# A minibinder against an XRE family transcriptional regulator

Target sequence: MTEQMIVDVAKMFKKRVKDGLFDRDMTQRDLANAVGVTEAVLSLAINTYAINKQSREVRAKVRQLLDIQDI

Starting binder, 90 residues: SLNFDAMNPYEKRIVRRLGRVARRIARLLREAKRKGDEESVEVLEALQQNIVFLLALMESNPEGHADTVAEFLDEIETVLDLVEEELRRQ

This is the structural model for those sequences.
Amino acid sequence: MTEQMIVDVAKMFKKRVKDGLFDRDMTQRDLANAVGVTEAVLSLAINTYAINKQSREVRAKVRQLLDIQDI
Amino acid sequence: SLNFDAMNPYEKRIVRRLGRVARRIARLLREAKRKGDEESVEVLEALQQNIVFLLALMESNPEGHADTVAEFLDEIETVLDLVEEELRRQ
Repeated sequence: MTEQMIVDVAKMFKKRVKDGLFDRDMTQRDLANAVGVTEAVLSLAINTYAINKQSREVRAKVRQLLDIQDI
Repeated sequence: SLNFDAMNPYEKRIVRRLGRVARRIARLLREAKRKGDEESVEVLEALQQNIVFLLALMESNPEGHADTVAEFLDEIETVLDLVEEELRRQ
């Protein structure tokens, strides 16, 4: 995976999460609470391209909660 | 390595900002370790890896990546604000 692909995927996921929160009238803090992590942990996972295990697990839970299945 | 002298003023500002953010991450990481906040340590170490990646982008193609690096630095600083707030509660 090229550096540009990493950047593009991260930007796309960030936008999908932002849209999902808007549609549900949820804040980022609300999402962090629903996942069961701090807002810092959530923000690392959804707003950056962190690949550590915790971020991957958080993104998986976010996908389930916001019904993000195609990316 | 970075070819800093070949960069335009905007690209130089981005590289200087990368340095400042890296130092902020290092400072907060020392505090998180001192306080035994393992979750914040993991976040901050992941952000260090983000910085290494952004430096690689600026090394390879500063003109093509400067705007992207600036955008990710904005996001990294938002995470740092949240970590700093969390550490202050302790």

The binder meets the target with helices 2 and 3. On helix 2, V43, A46 and L47 gather around target L44, while F53 lies against target E3, I6, V7 and Y49. On helix 3, F72 touches target V7, A10, T48 and Y49, and E71 and E75 form salt bridges with target K11 and K14, respectively.

All structures and outcomes here are computed, with no experiment behind them. Each trial mutates the best binder so far, called the incumbent, and is compared with it.

## Charged and aromatic contacts

What is your call on F53D/E75L: keep, cut or indifferent? Cut; predicted binding worsens greatly. The variant cannot be placed reliably on the target, so its contacts are unknown. It trades the ring at a largely hydrophobic patch for a charge and removes the acid paired with target K14. Either mutation could be responsible.

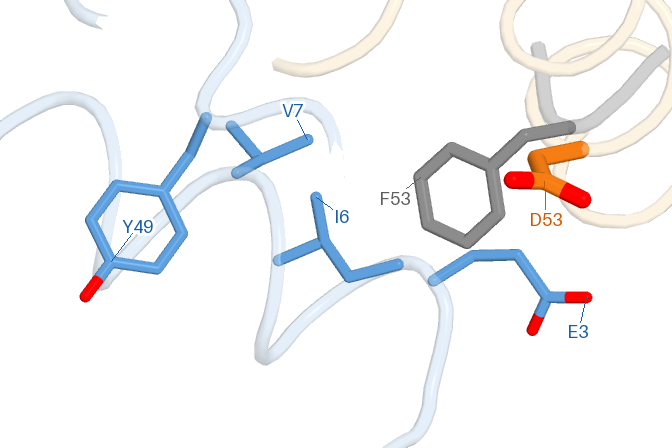
F53D beside target E3, I6, V7 and Y49, with the old side chain gray, the new one orange and target residues blue. Only one of the repeated predictions is pictured each time, with dashes for its possible hydrogen bonds; a bond that most other predictions lack is treated as absent in the text.

Say we put E39T/E75D into the binder: gain, loss or no real change? A predicted gain, and this becomes the incumbent. Binder E39 hydrogen-bonds to target T38 and rests on V41, whereas threonine only grazes them. The shorter D75 keeps the salt bridge to target K14 and the contact with N47. The contacts do not explain the gain, and neither mutation can be credited alone.

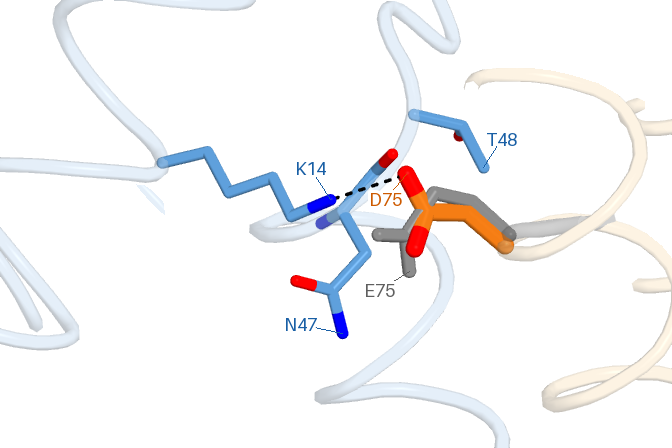
E75D with target K14, N47 and T48.

Does N50D impair binding? No; predicted binding is left intact, and the incumbent stays. Asparagine and aspartate are similar in shape, and both hydrogen-bond to T48 in the target's loop.

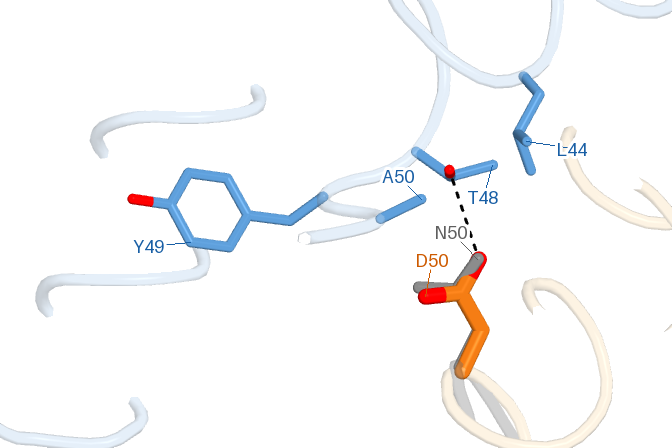
N50D with target L44, T48, Y49 and A50.

## Along the edges of the binder's helices

Consider T78N: does it raise, lower or preserve binding? It raises predicted binding and joins the incumbent. Neither side chain at this helix 3 position makes lasting contact with the target, so the contacts offer no explanation.

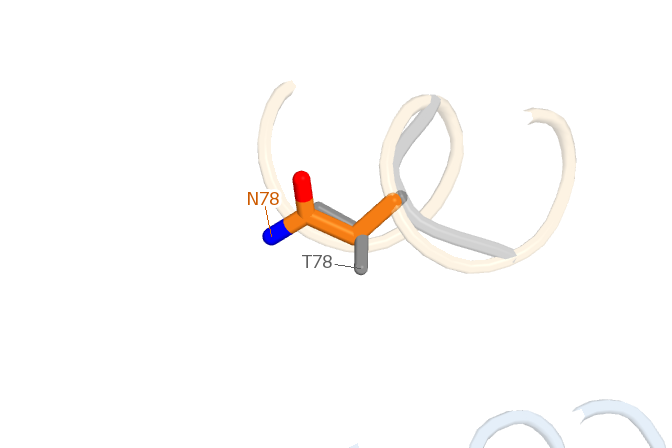
T78N, with no target residue near enough to draw.

Is the L57D variant expected to keep, gain or lose binding? It is likely to lose a great deal, and is dropped. On helix 2, L57 rests against target E3, which aspartate hardly reaches. Binder F53 also loses target I6 and V7, and binder T68 loses target V7. An acid beside target E3 may repel it and loosen the neighbouring packing.

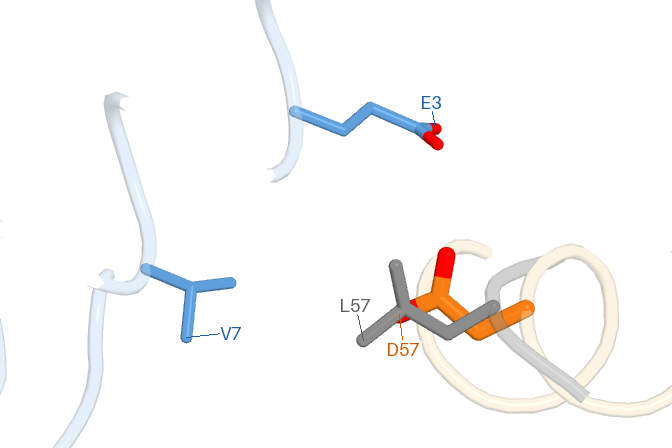
L57D with target E3 and V7.

How would you characterise the impact of A56M on the bound state? The modelled bound state is about as stable as before, so the incumbent stands. Although it adjoins binder L57, position 56 has no persistent target contact as either alanine or methionine.

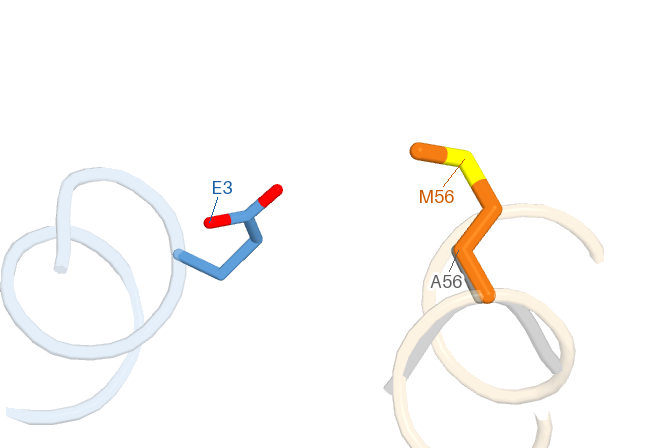
A56M with target E3.

## The target's loop and first helix

Keep, cut or indifferent: what is your call on F72S? Keep; predicted binding improves, giving a new incumbent. The helix 3 phenylalanine lies against target V7, A10 and Y49, while serine hydrogen-bonds to Y49. Binder S60 gains a hydrogen bond to target E3, and binder N50 now bonds to the backbone of target Y49 instead of using its own backbone. Binder E42 stops touching target Q54. A small polar residue plausibly lets the helices settle into a better fit.

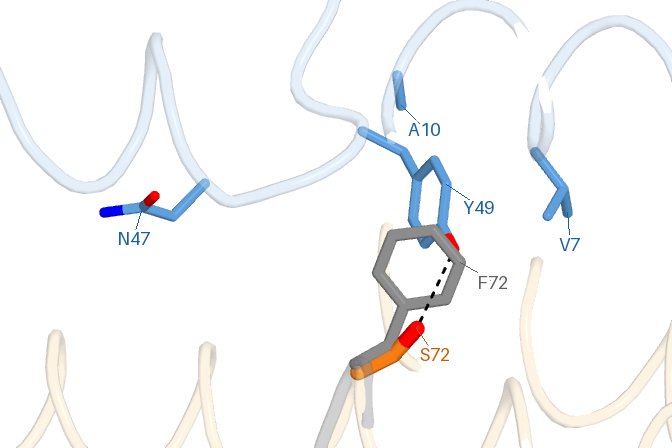
F72S with target V7, A10, N47 and Y49.

Say we build E42T/S60R into helix 2: gain, loss or no real change? No real change is predicted, and neither mutation is kept. T42 gives up the hydrogen bond to target N52, R60 replaces serine's hydrogen bond to target E3 with packing and a salt bridge, and binder L54 settles against target Y49. These effects may cancel, or each may be small.

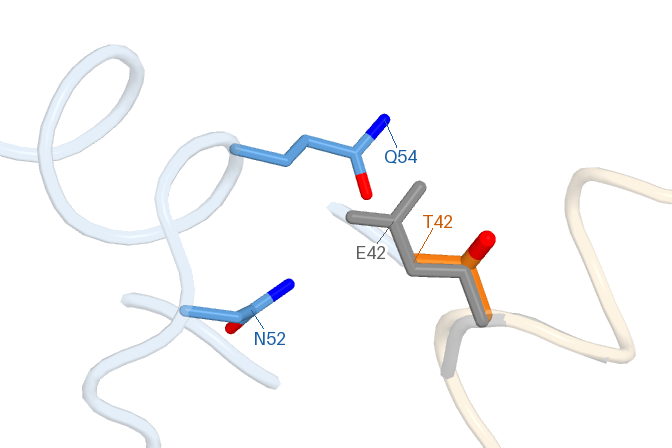
E42T with target N52 and Q54.

Does N50L/L54F impair binding? Yes, predicted binding is impaired, and the pair is set aside. On helix 2, L50 touches target T48, Y49 and A50, and F54 meets target Y49 more fully than leucine does. However, the hydrogen bond to that tyrosine's backbone disappears, binder F53 leaves target I6 and V7, and binder S60 loses its bond to target E3. Added bulk at the loop may disturb the fit along the first helix, though the two mutations cannot be separated.

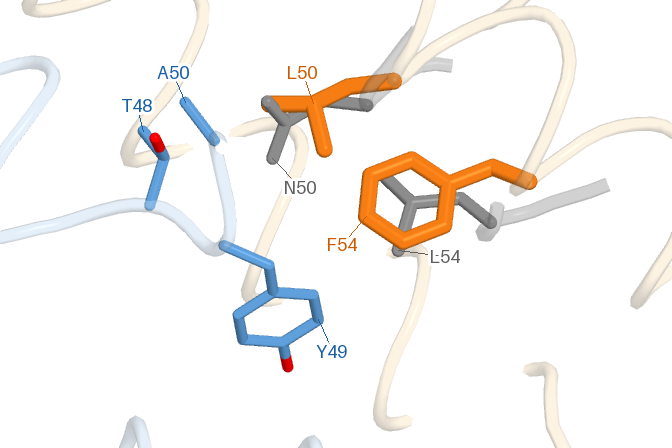
N50L/L54F with target T48, Y49 and A50.

Consider E71W on helix 3: does it raise, lower or preserve binding? It preserves predicted binding, leaving the incumbent in place. By now E71 only brushes target K11, and tryptophan finds no steady partner. Binder T68 loses its hydrogen bond to target K11, apparently at little cost.

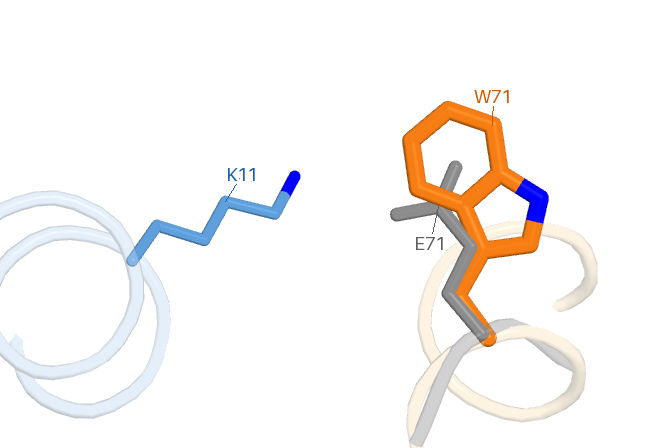
E71W with target K11.

With binder S72 in place, is N50D expected to keep, gain or lose binding? It is likely to keep it, and is again not carried forward. Aspartate retains the packing on target Y49 and the hydrogen bond to its backbone. An added bond to target T48 brings no clear advantage.

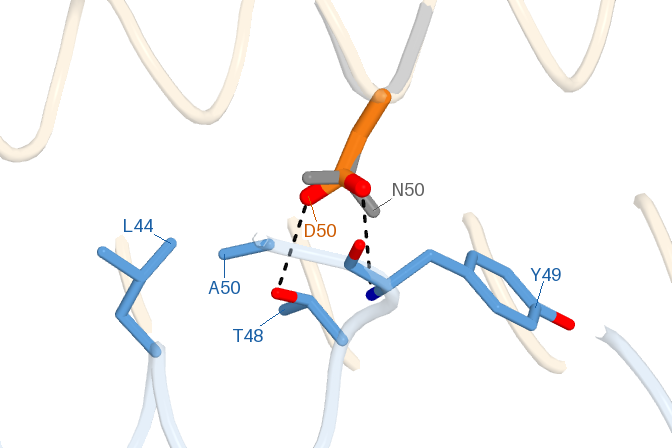
N50D beside target L44, T48, Y49 and A50.

What does A46V do to the bound state? Its computed stability is essentially unaltered, so alanine stays. On helix 2, valine keeps the contact with target L44 and also reaches target A50 and N52. There seems to be room here, but little reward for filling it.

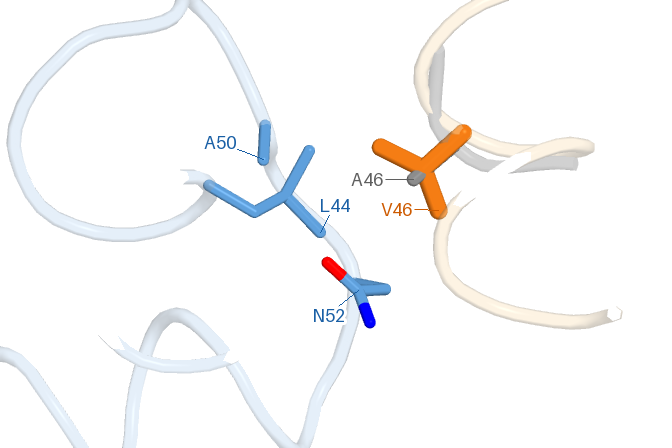
A46V with target L44, A50 and N52.

## The face of helix 3 and its neighbours on helix 2

Give me a call on T68K/D75V: keep, cut or indifferent? Cut; predicted binding is far worse. K68 still touches target V7 but loses the hydrogen bond to K11, and V75 still touches target N47 but loses the salt bridge to K14. Binder S72 loses its bond to target Y49 and binder V79 leaves target L44, although binder E42 and L54 gain packing. Adding a positive charge and removing a negative one probably suits the target's lysines poorly, but neither mutation is tested alone.

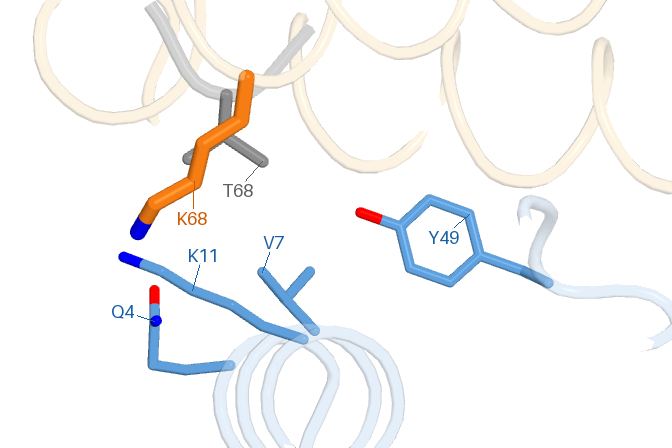
T68K with target Q4, V7, K11 and Y49.

Say we introduce S72L: gain, loss or no real change? A predicted loss, so serine stays. Leucine touches target V7, but its side chain cannot hydrogen-bond to target Y49. The bonds that arrived with serine, from binder N50 to the target Y49 backbone and from binder S60 to target E3, also vanish. This supports the idea that position 72 influences how helix 2 sits.

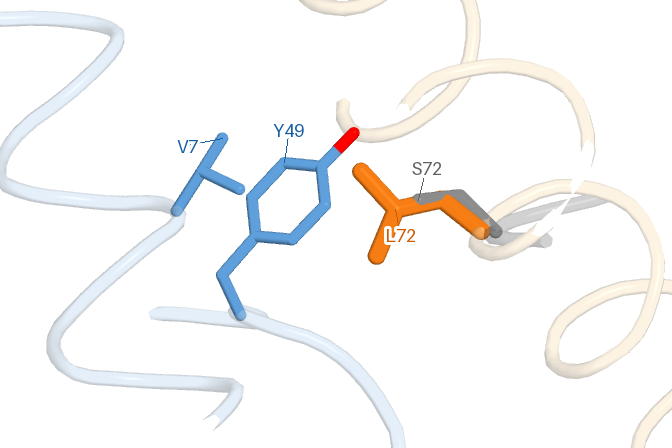
S72L with target V7 and Y49.

Does E42L impair binding? No; predicted binding holds, and the incumbent is unchanged. Leucine forfeits the hydrogen bond to target N52 and makes no lasting contact in its place, suggesting that this bond is dispensable.

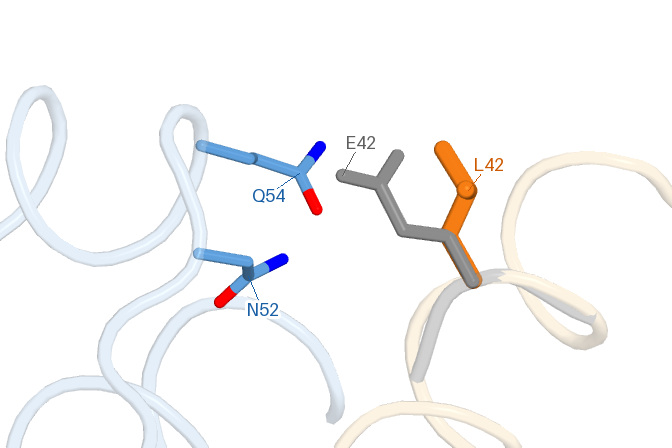
E42L with target N52 and Q54.

Consider L57K/S72W: does it raise, lower or preserve binding? It lowers predicted binding sharply and is discarded. K57 only skims target E3 and Q4, losing leucine's packing on E3. W72 lies against target A10, T48 and Y49 without serine's hydrogen bond. Binder N50 and S60 again lose their hydrogen bonds, and binder F53 leaves target I6. Earlier single mutations at both positions suggest that each could contribute.

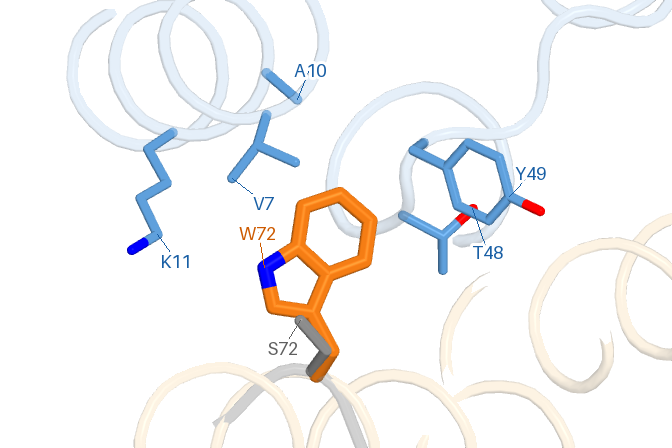
S72W with target V7, A10, K11, T48 and Y49.

## The whole interface

The best design carries E39T/F72S/E75D/T78N. It is predicted to bind far better than the start, and its interface is modelled with confidence.

Final sequence: SLNFDAMNPYEKRIVRRLGRVARRIARLLREAKRKGDETSVEVLEALQQNIVFLLALMESNPEGHADTVAESLDDIENVLDLVEEELRRQ

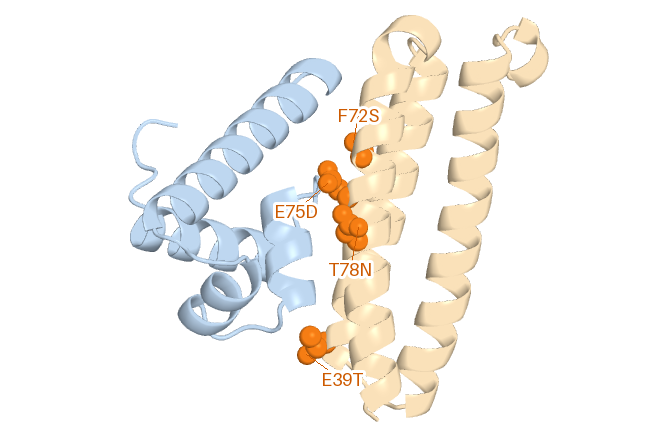
The final complex, with the target pale blue, the binder pale orange and side chains that differ from the start as orange spheres.

The predictions favor hydrophobic residues against the target's first helix: binder F53 on target I6, V7 and nearby Y49, and binder L57 alongside target E3. Binder V43, A46, L47 and V79 surround target L44, though only position 46 is varied among them.

They also favor compact polar side chains: serine at 72 and asparagine or aspartate at 50 for target Y49, and an acid at 75 for target K14. Binder positions 42, 46, 56, 60 and 71 tolerate the substitutions tried.

The predictions argue against aspartate at 57 and bulky hydrophobic residues at 72. With less certainty, because the mutations come in pairs, they also disfavor aspartate at 53, lysine at 57 or 68, a hydrophobic residue at 75, and added hydrophobic bulk at 50 and 54.